# Shaping a nanobody against a bacterial cytidine deaminase

A lysine on a helix near the N-terminus of a bacterial cytidine deaminase marks this binding site. Its long hydrocarbon stem offers a surface for packing, and its charged tip can form hydrogen bonds and salt bridges. The binder is a nanobody (VHH). All structures and binding changes here are computed, and none is confirmed by measurement.

Target sequence: MNIEKLIKIAIENLKNSYSPYSKFKVSAVLETKEGELYTGVNIENASYPAGICAERVAIFKAISEGKKDFKRLVLIAEANNKLKIAYPCGICRQVLNEFKTNNFEIIVASSINNYKIYNIDELLPYSFGSKDMED

Starting binder: QVQLQESGGGLVQAGGSLRLSCAVSGITVSDITAYWYRQAPGKQRELVAIIFDNGSTQYADSAKGRFTISRDNTKNTVYLQMDNLKPEDTAVYYCNAFYDYREYWGQGTQVTVSS

The two are predicted to dock like this:
């Protein structure tokens, strides 16, 4: 599926965000290497530590179905009725790092024709990861 | 069944104005994000303007300040008002909608801007 269509899916799902406290909606679309799609939106909680980011919702849905080979993750946000680029927060960058594969692209978009593409190592340099747990 | 039908294209002199219409059937226009694309001969199709389901808009750089996307919920129609037209705006203009993970296209309407 092309990037433009993934962004259109992410835009369509923004309305499903549960963000009554910040009014900052985030939507994620995760594509597996087999072409399967898993969507997520941010889900806030009155106890902020109990909330969850859009990208973690999408990744955890995929993992729960036994899918671990990821091709692309698209992120888009909306605030004040405008689409905006949202970078993953630090916790989400660590989660993405746990499941990184070669050529896993992180796409942050503000429109179907305005987006940036990153590798997770660009977003989380010198990361702590699974290699650091090996004997 | 979702269908899109464009109208309002034609021949216009440079500096003139034209309003394109995209009649939407099968879904309420306020429930979708609608797009205008254009394709000039020998060129790739390019985005011109977006109107989101919440009513906000975005424009390609080539369209900013000259083109206005809008909608009329009572007529279930999306519009593209094109002002100060230039010969480089000559293209087939396509209406596009995205709903329920499906993409819908109109047939296109020709806009020709003469010098």
């Amino acid at each position: 599926m092309n990037i433009e269509k993934l962004i259109k899916i992410a835009i369509e799902n923004l309305k499903n965000s549960y963000s009554p406290y910040s009014k900052f909606k985030v939507s994620a679309v995760l594509e597996t290497k087999e072409g399967e799609l898993y969507t997520g939106v941010n889900i806030e909680n009155a106890s902020y530590p109990a909330g969850i980011c859009a990208e973690r919702v999408a990744i955890f849905k995929a993992i729960s179905e036994g899918k671990k080979d990821f091709k692309r993750l698209v992120l888009i946000a909306e605030a004040n009725n405008k689409l905006k680029i949202a970078y993953p927060c630090g916790i989400c960058r660590q989660v993405l790092n746990e499941f990184k594969t070669n050529n896993f692209e992180i796409i942050v978009a503000s429109s179907i024709n305005n987006y940036k593409i990153y590798n997770i190592d660009e977003l989380l340099p010198y990361s702590f990861g699974s290699k650091d747990m090996e004997d | 069944q979702v269908q899109l039908q464009e109208s309002g294209g034609g021949l216009v002199q440079a500096g003139g104005s034209l309003r394109l219409s995209c009649a939407v059937s099968g879904i309420t226009v306020s429930d979708i994000t609608a797009y205008w694309y254009r394709q000039a001969p020998g060129k790739q199709r390019e985005l011109v303007a977006i109107i989101f389901d919440n009513g906000s808009t975005q424009y390609a750089d080539s369209a900013k300040g000259r083109f206005t996307i809008s909608r009329d919920n009572t007529k279930n129609t999306v519009y593209l008002q094109m002002d100060n037209l230039k010969p480089e705006d000559t293209a087939v203009y396509y209406c596009n909608a995205f709903y329920d993970y499906r993409e819908y296209w109109g047939q296109g309407t020709q806009v020709t801007v003469s010098s």

Numbering runs sequentially along each chain and follows no antibody scheme. The lysine is target K8, initially surrounded by binder Y35, Y37, N96, F98 and E103. Each candidate is built on the current lead and compared with it.

## 1. Y101->T

The binder is changed by Y101->T in CDR3, and a large impairment of binding is predicted. The tyrosine packs against target I9 and E12 and hydrogen-bonds to N13, while a backbone hydrogen bond links it to E12. The variant cannot be placed reliably, perhaps because threonine is too short to span this stretch of helix.

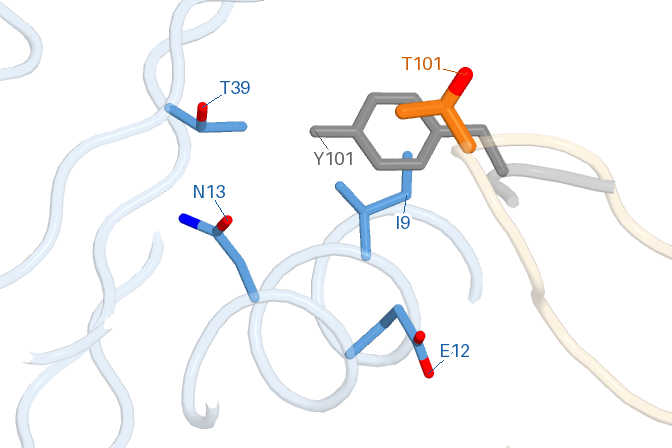
Y101->T near target I9, E12, N13 and T39, with the old side chain gray, the new one orange and target residues blue. Here and below, any dashes link polar atoms that lie close in one sampled model; the text counts only contacts that most of the models share.

## 2. Y35->D and D100->G

With Y35->D in CDR1 and D100->G in CDR3, the modelled grip loosens. Binder Y35 rests on target K8 and I112, and D100 has a backbone hydrogen bond to E12. The new binding mode is uncertain. Either losing the ring or making the loop more flexible could be responsible.

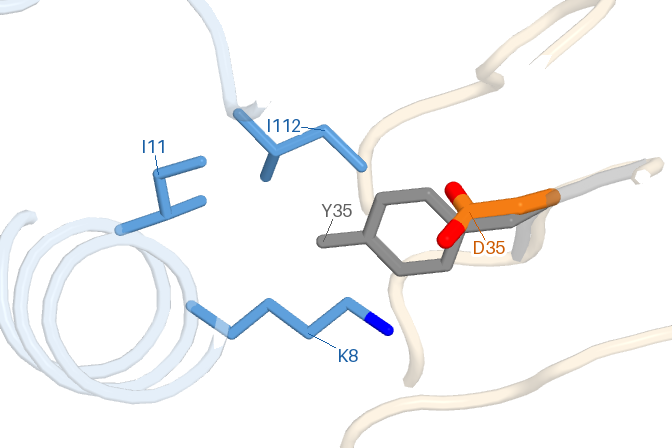
Y35->D, laid onto the earlier pose, with target K8, I11 and I112.

## 3. D53->Q

The D53->Q variant, altered in CDR2, is predicted to keep about the same affinity. The aspartate has no consistent target contact, and glutamine only grazes target E12 and K15, apparently too lightly to matter. The starting binder remains the current lead.

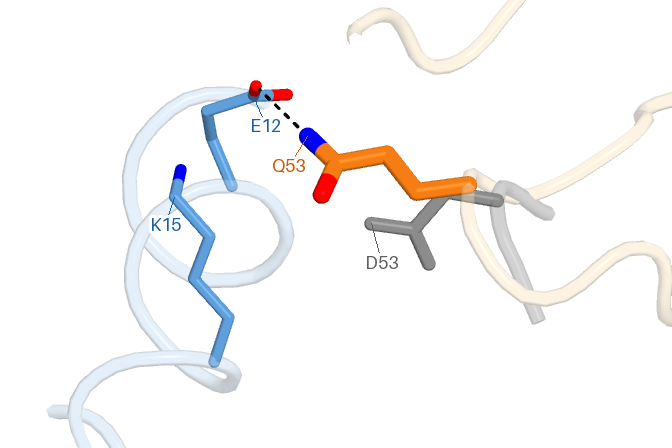
D53->Q with target E12 and K15.

## 4. Y99->R

Y99->R in CDR3 has essentially no net effect on predicted binding and is not kept. Both side chains merely brush target E12. Arginine could pair with that glutamate, but no salt bridge appears.

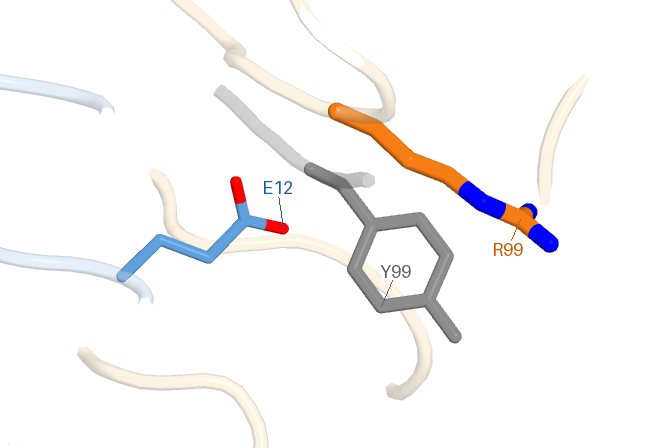
Y99->R with target E12.

## 5. T33->V and F98->L

With T33->V in CDR1 and F98->L in CDR3, the modelled grip tightens, and both substitutions enter the current lead. Threonine has no lasting contact, whereas valine packs on target I11 and forms a backbone hydrogen bond to E12. Leucine retains the ring's contacts with target K8, I9 and E12 but loses K5.

Elsewhere, binder Y37 packs against target K8 and binder N54 bonds to target N81, while binder D100 loses its backbone bond. A methyl in place of a hydroxyl plausibly suits nonpolar I11, though neither substitution is tested alone.

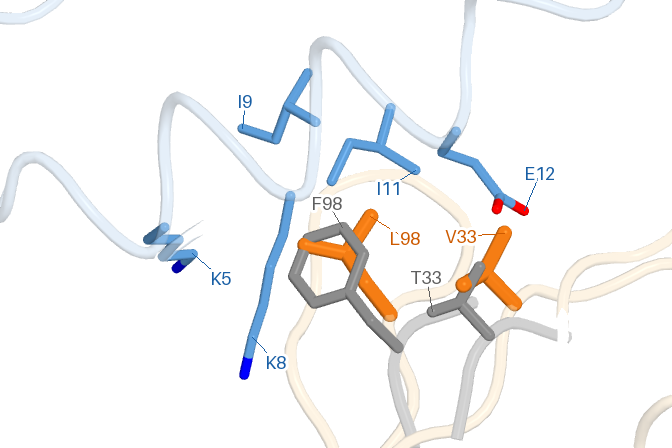
F98->L and T33->V with target K5, K8, I9, I11 and E12.

## 6. S56->V and L98->F

The variant carrying S56->V in CDR2 and L98->F loses predicted affinity. Valine packs on target N81, which serine hardly reaches, and phenylalanine trades target E12 for K5. The hydrogen bond from binder N54 to N81 disappears, which may outweigh the added packing.

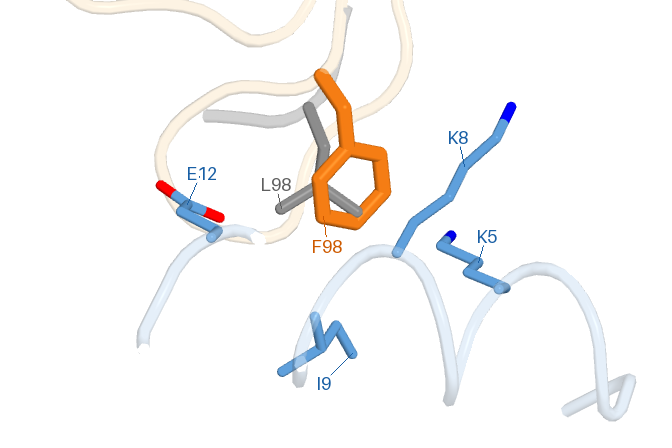
L98->F with target K5, K8, I9 and E12.

## 7. I32->L and V33->I

The binder is changed by I32->L and V33->I in CDR1, and impaired binding is expected. Position 32 loses its faint contact with target E12. Isoleucine at 33 still meets target I11 but lacks the backbone bond to E12, although binder Y101 gains a bond to target N13. Even conservative changes may shift how a loop sits.

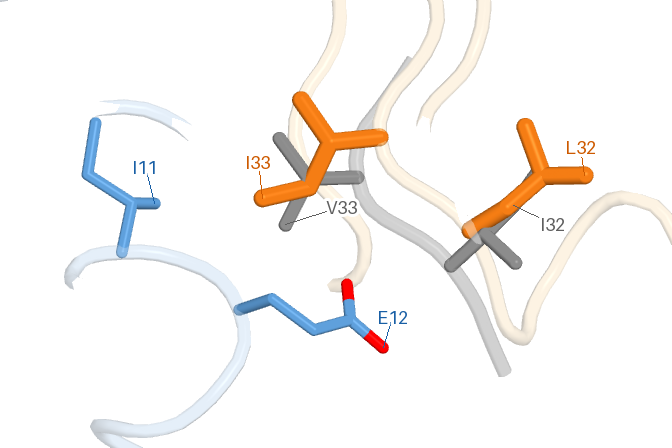
V33->I and I32->L with target I11 and E12.

## 8. D53->K

The modelled grip of the D53->K variant loosens sharply. The aspartate now lies at the fringe of target K15, and with lysine no dependable arrangement emerges. Repulsion between the two positive charges is a reasonable inference.

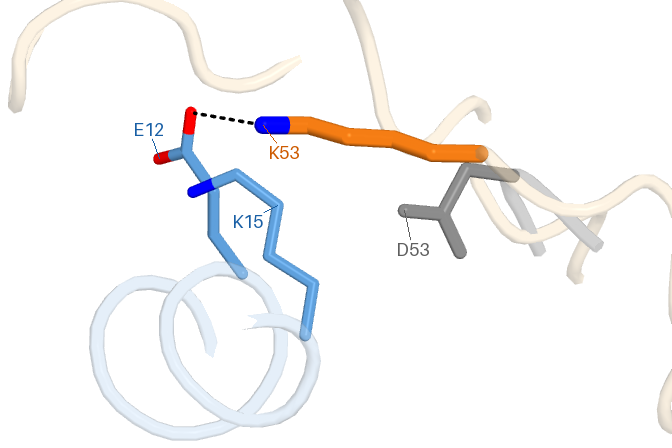
D53->K with target E12 and K15.

## 9. F52->L

The F52->L variant, altered in CDR2, gains predicted affinity and becomes the current lead. Leucine preserves packing on target I11 and L83 and adds E78. Binder D53 settles against target K15, and binder N54 and S56 hydrogen-bond to target E78. In exchange, N54 releases target N81 and binder L98 leaves target E12. The smaller hydrophobic side chain seems to let its neighbours fit more closely.

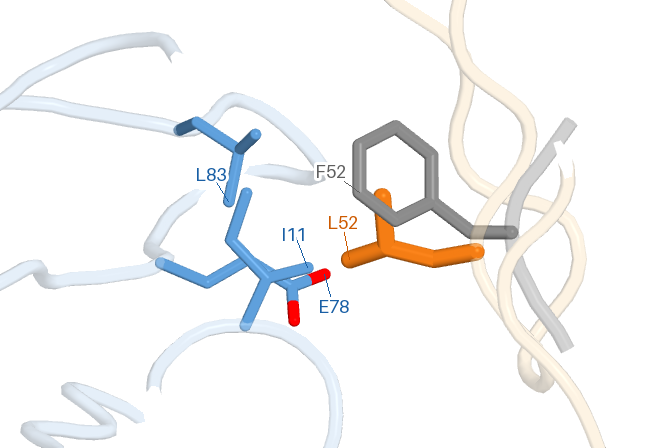
F52->L with target I11, E78 and L83.

## 10. Y35->E and L98->F

Y35->E and L98->F together bring a severe predicted impairment. In the current lead, Y35 covers target K8 and I112, while L98 meets K5, K8 and I9. The variant has no trustworthy placement. As in candidate 2, an acid beside nonpolar I112 is suspect, but its effect is not isolated.

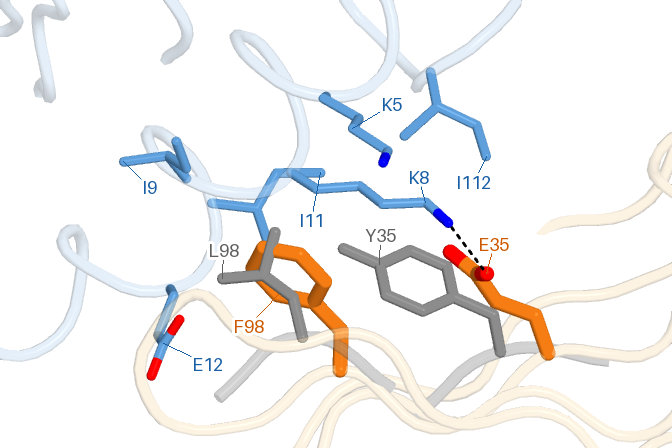
L98->F and Y35->E with target K5, K8, I9, I11, E12 and I112.

## 11. Q58->N and N96->Y

With Q58->N in CDR2 and N96->Y in CDR3, the modelled grip loosens greatly. Binder Q58 packs on target L83 and bonds to the backbone of L83 and S110, while binder N96 bonds to target K8. The new interface is unresolved. Asparagine may fall short of the strands, or tyrosine may crowd the lysine.

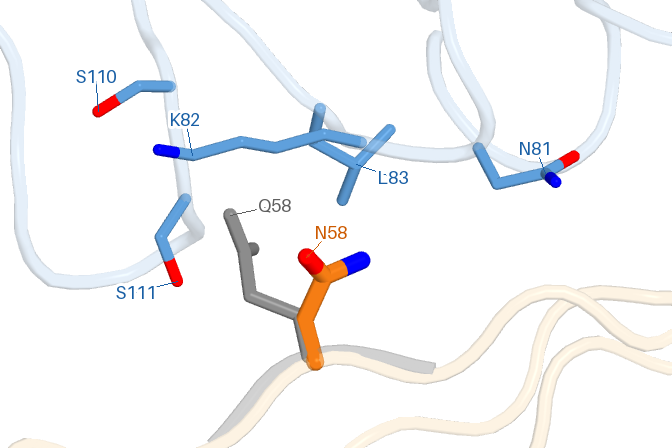
Q58->N, laid onto the earlier pose, with target N81, K82, L83, S110 and S111.

## 12. Q58->G

The Q58->G variant loses predicted affinity. Glycine gives up the glutamine's contacts with target L83 and S110. The backbone bond between binder V33 and target E12 also goes, as does the salt bridge between binder D53 and target K15. The long amide may therefore steady the wider interface.

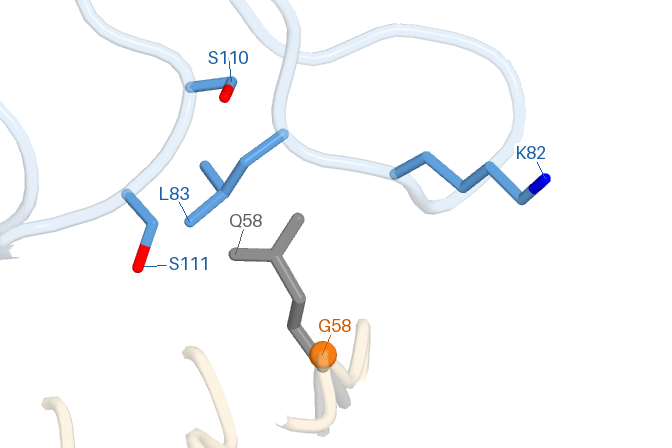
Q58->G with target K82, L83, S110 and S111.

## 13. D53->Q

The binder is again changed by D53->Q, and enhanced binding is predicted, so it joins the current lead. Glutamine keeps the packing on target K15 and exchanges the salt bridge for a hydrogen bond to the backbone of target E12. Binder V33 loses its own bond to E12. This substitution is neutral in candidate 3, so the intervening changes probably position the amide to make a useful contact.

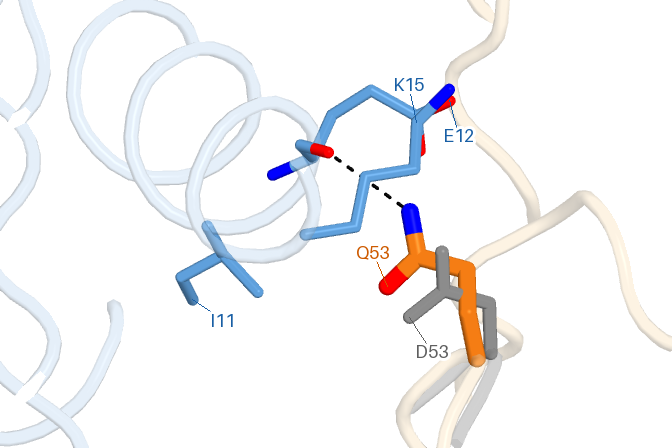
D53->Q with target I11, E12 and K15.

## 14. Y35->F and I50->R

With Y35->F and the CDR2 substitution I50->R, the modelled grip loosens drastically. Phenylalanine holds target K8 but loses I112. Arginine packs on target L83, which isoleucine only skims. Binder L52 comes away from target I11 and L83, and binder Y37 stops packing on K8. New backbone-mediated bonds at binder S56, D100 and Y101 do not compensate. Arginine may intrude on the hydrophobic patch, though the missing hydroxyl could also matter.

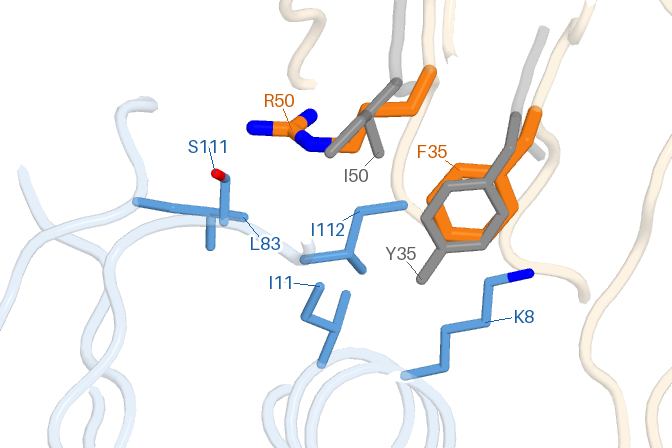
Y35->F and I50->R with target K8, I11, L83, S111 and I112.

## 15. S56->V and L98->F

The variant carrying S56->V and L98->F gains predicted affinity and becomes the current lead. Valine replaces serine's hydrogen bonds to target E78 and N81 with packing on E78, N81 and K82. Phenylalanine adds target E12 to K5, K8 and I9, and binder D100 and Y101 gain backbone bonds to E12. Binder Q58 shifts its packing from target L83 to S111, and binder Y37 stops packing on K8.

The same pair fares worse in candidate 6, before L52 and Q53 are present. Binder N54 has since switched to target E78, so it no longer has a bond to N81 to lose, which may help explain the reversal.

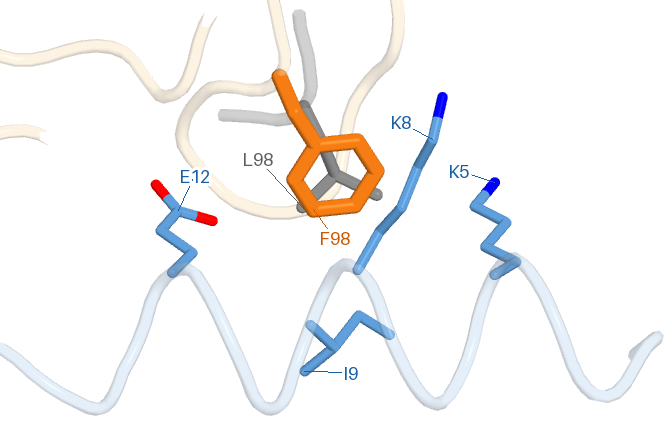
L98->F with target K5, K8, I9 and E12.

## 16. F98->W and Y101->L

The binder is changed by F98->W and Y101->L, with impairment the computed result. Tryptophan touches the same target residues as phenylalanine. Leucine keeps only target I9, losing N13 and the backbone bond to E12, and binder E103 no longer packs on target K8. Together with candidate 1, this suggests that position 101 needs tyrosine's reach and hydroxyl.

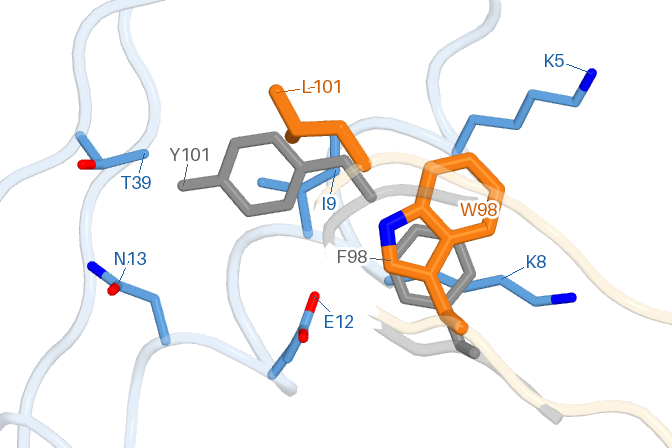
F98->W and Y101->L with target K5, K8, I9, E12, N13 and T39.

## 17. F98->H and E103->S

With F98->H and E103->S in CDR3, the modelled grip loosens markedly, and no convincing complex is found. The substitutions make the ring lying along the target helix more polar and remove the salt bridge to target K8. Either could be costly.

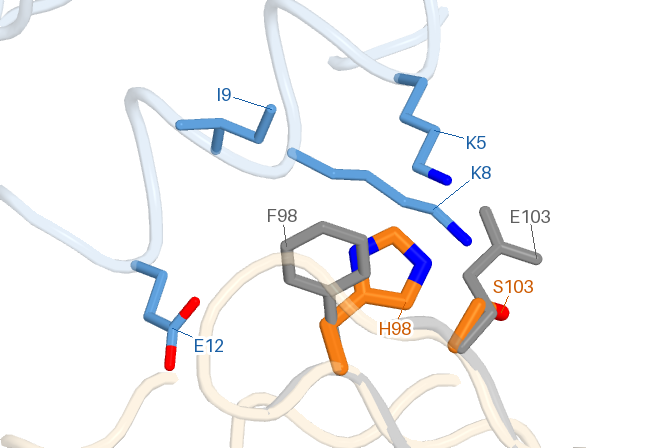
F98->H and E103->S, laid onto the earlier pose, with target K5, K8, I9 and E12.

## What this target wants from a binder

Candidate 15 is the best overall, with a confidently modelled interface and much stronger predicted binding than the start. It carries T33->V, F52->L, D53->Q and S56->V, with F98 restored.

Final binder: QVQLQESGGGLVQAGGSLRLSCAVSGITVSDIVAYWYRQAPGKQRELVAIILQNGVTQYADSAKGRFTISRDNTKNTVYLQMDNLKPEDTAVYYCNAFYDYREYWGQGTQVTVSS

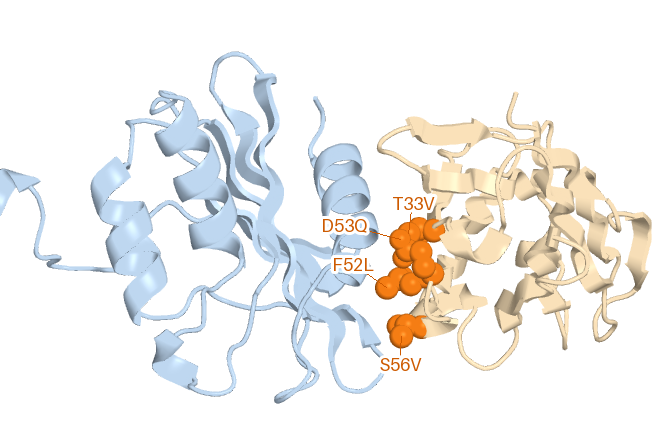
The final complex, with the target pale blue, the binder pale orange and side chains that differ from the start as orange spheres.

The predictions favor surrounding target K8 with aromatic packing from binder Y35 and F98, hydrogen bonds from Y37 and N96, and a salt bridge from E103. Binder Y101 extends the coverage to target I9, E12 and N13, while Y35, Y37 and L47 cover target I112.

They also favor compact hydrophobic side chains, with binder V33 and L52 against target I11 and, once L52 and Q53 are present, V56 against target E78, N81 and K82. Amides supply the nearby hydrogen bonds: binder Q53 to the backbone of target E12, N54 to E78, and Q58 to S110 and S111.

The predictions argue against lysine at binder position 53, threonine at 101 and glycine at 58. Acids at 35 and arginine at 50 also look risky, though they appear only in paired substitutions. A substitution rejected on one lead can still be worth retesting after its neighbours change.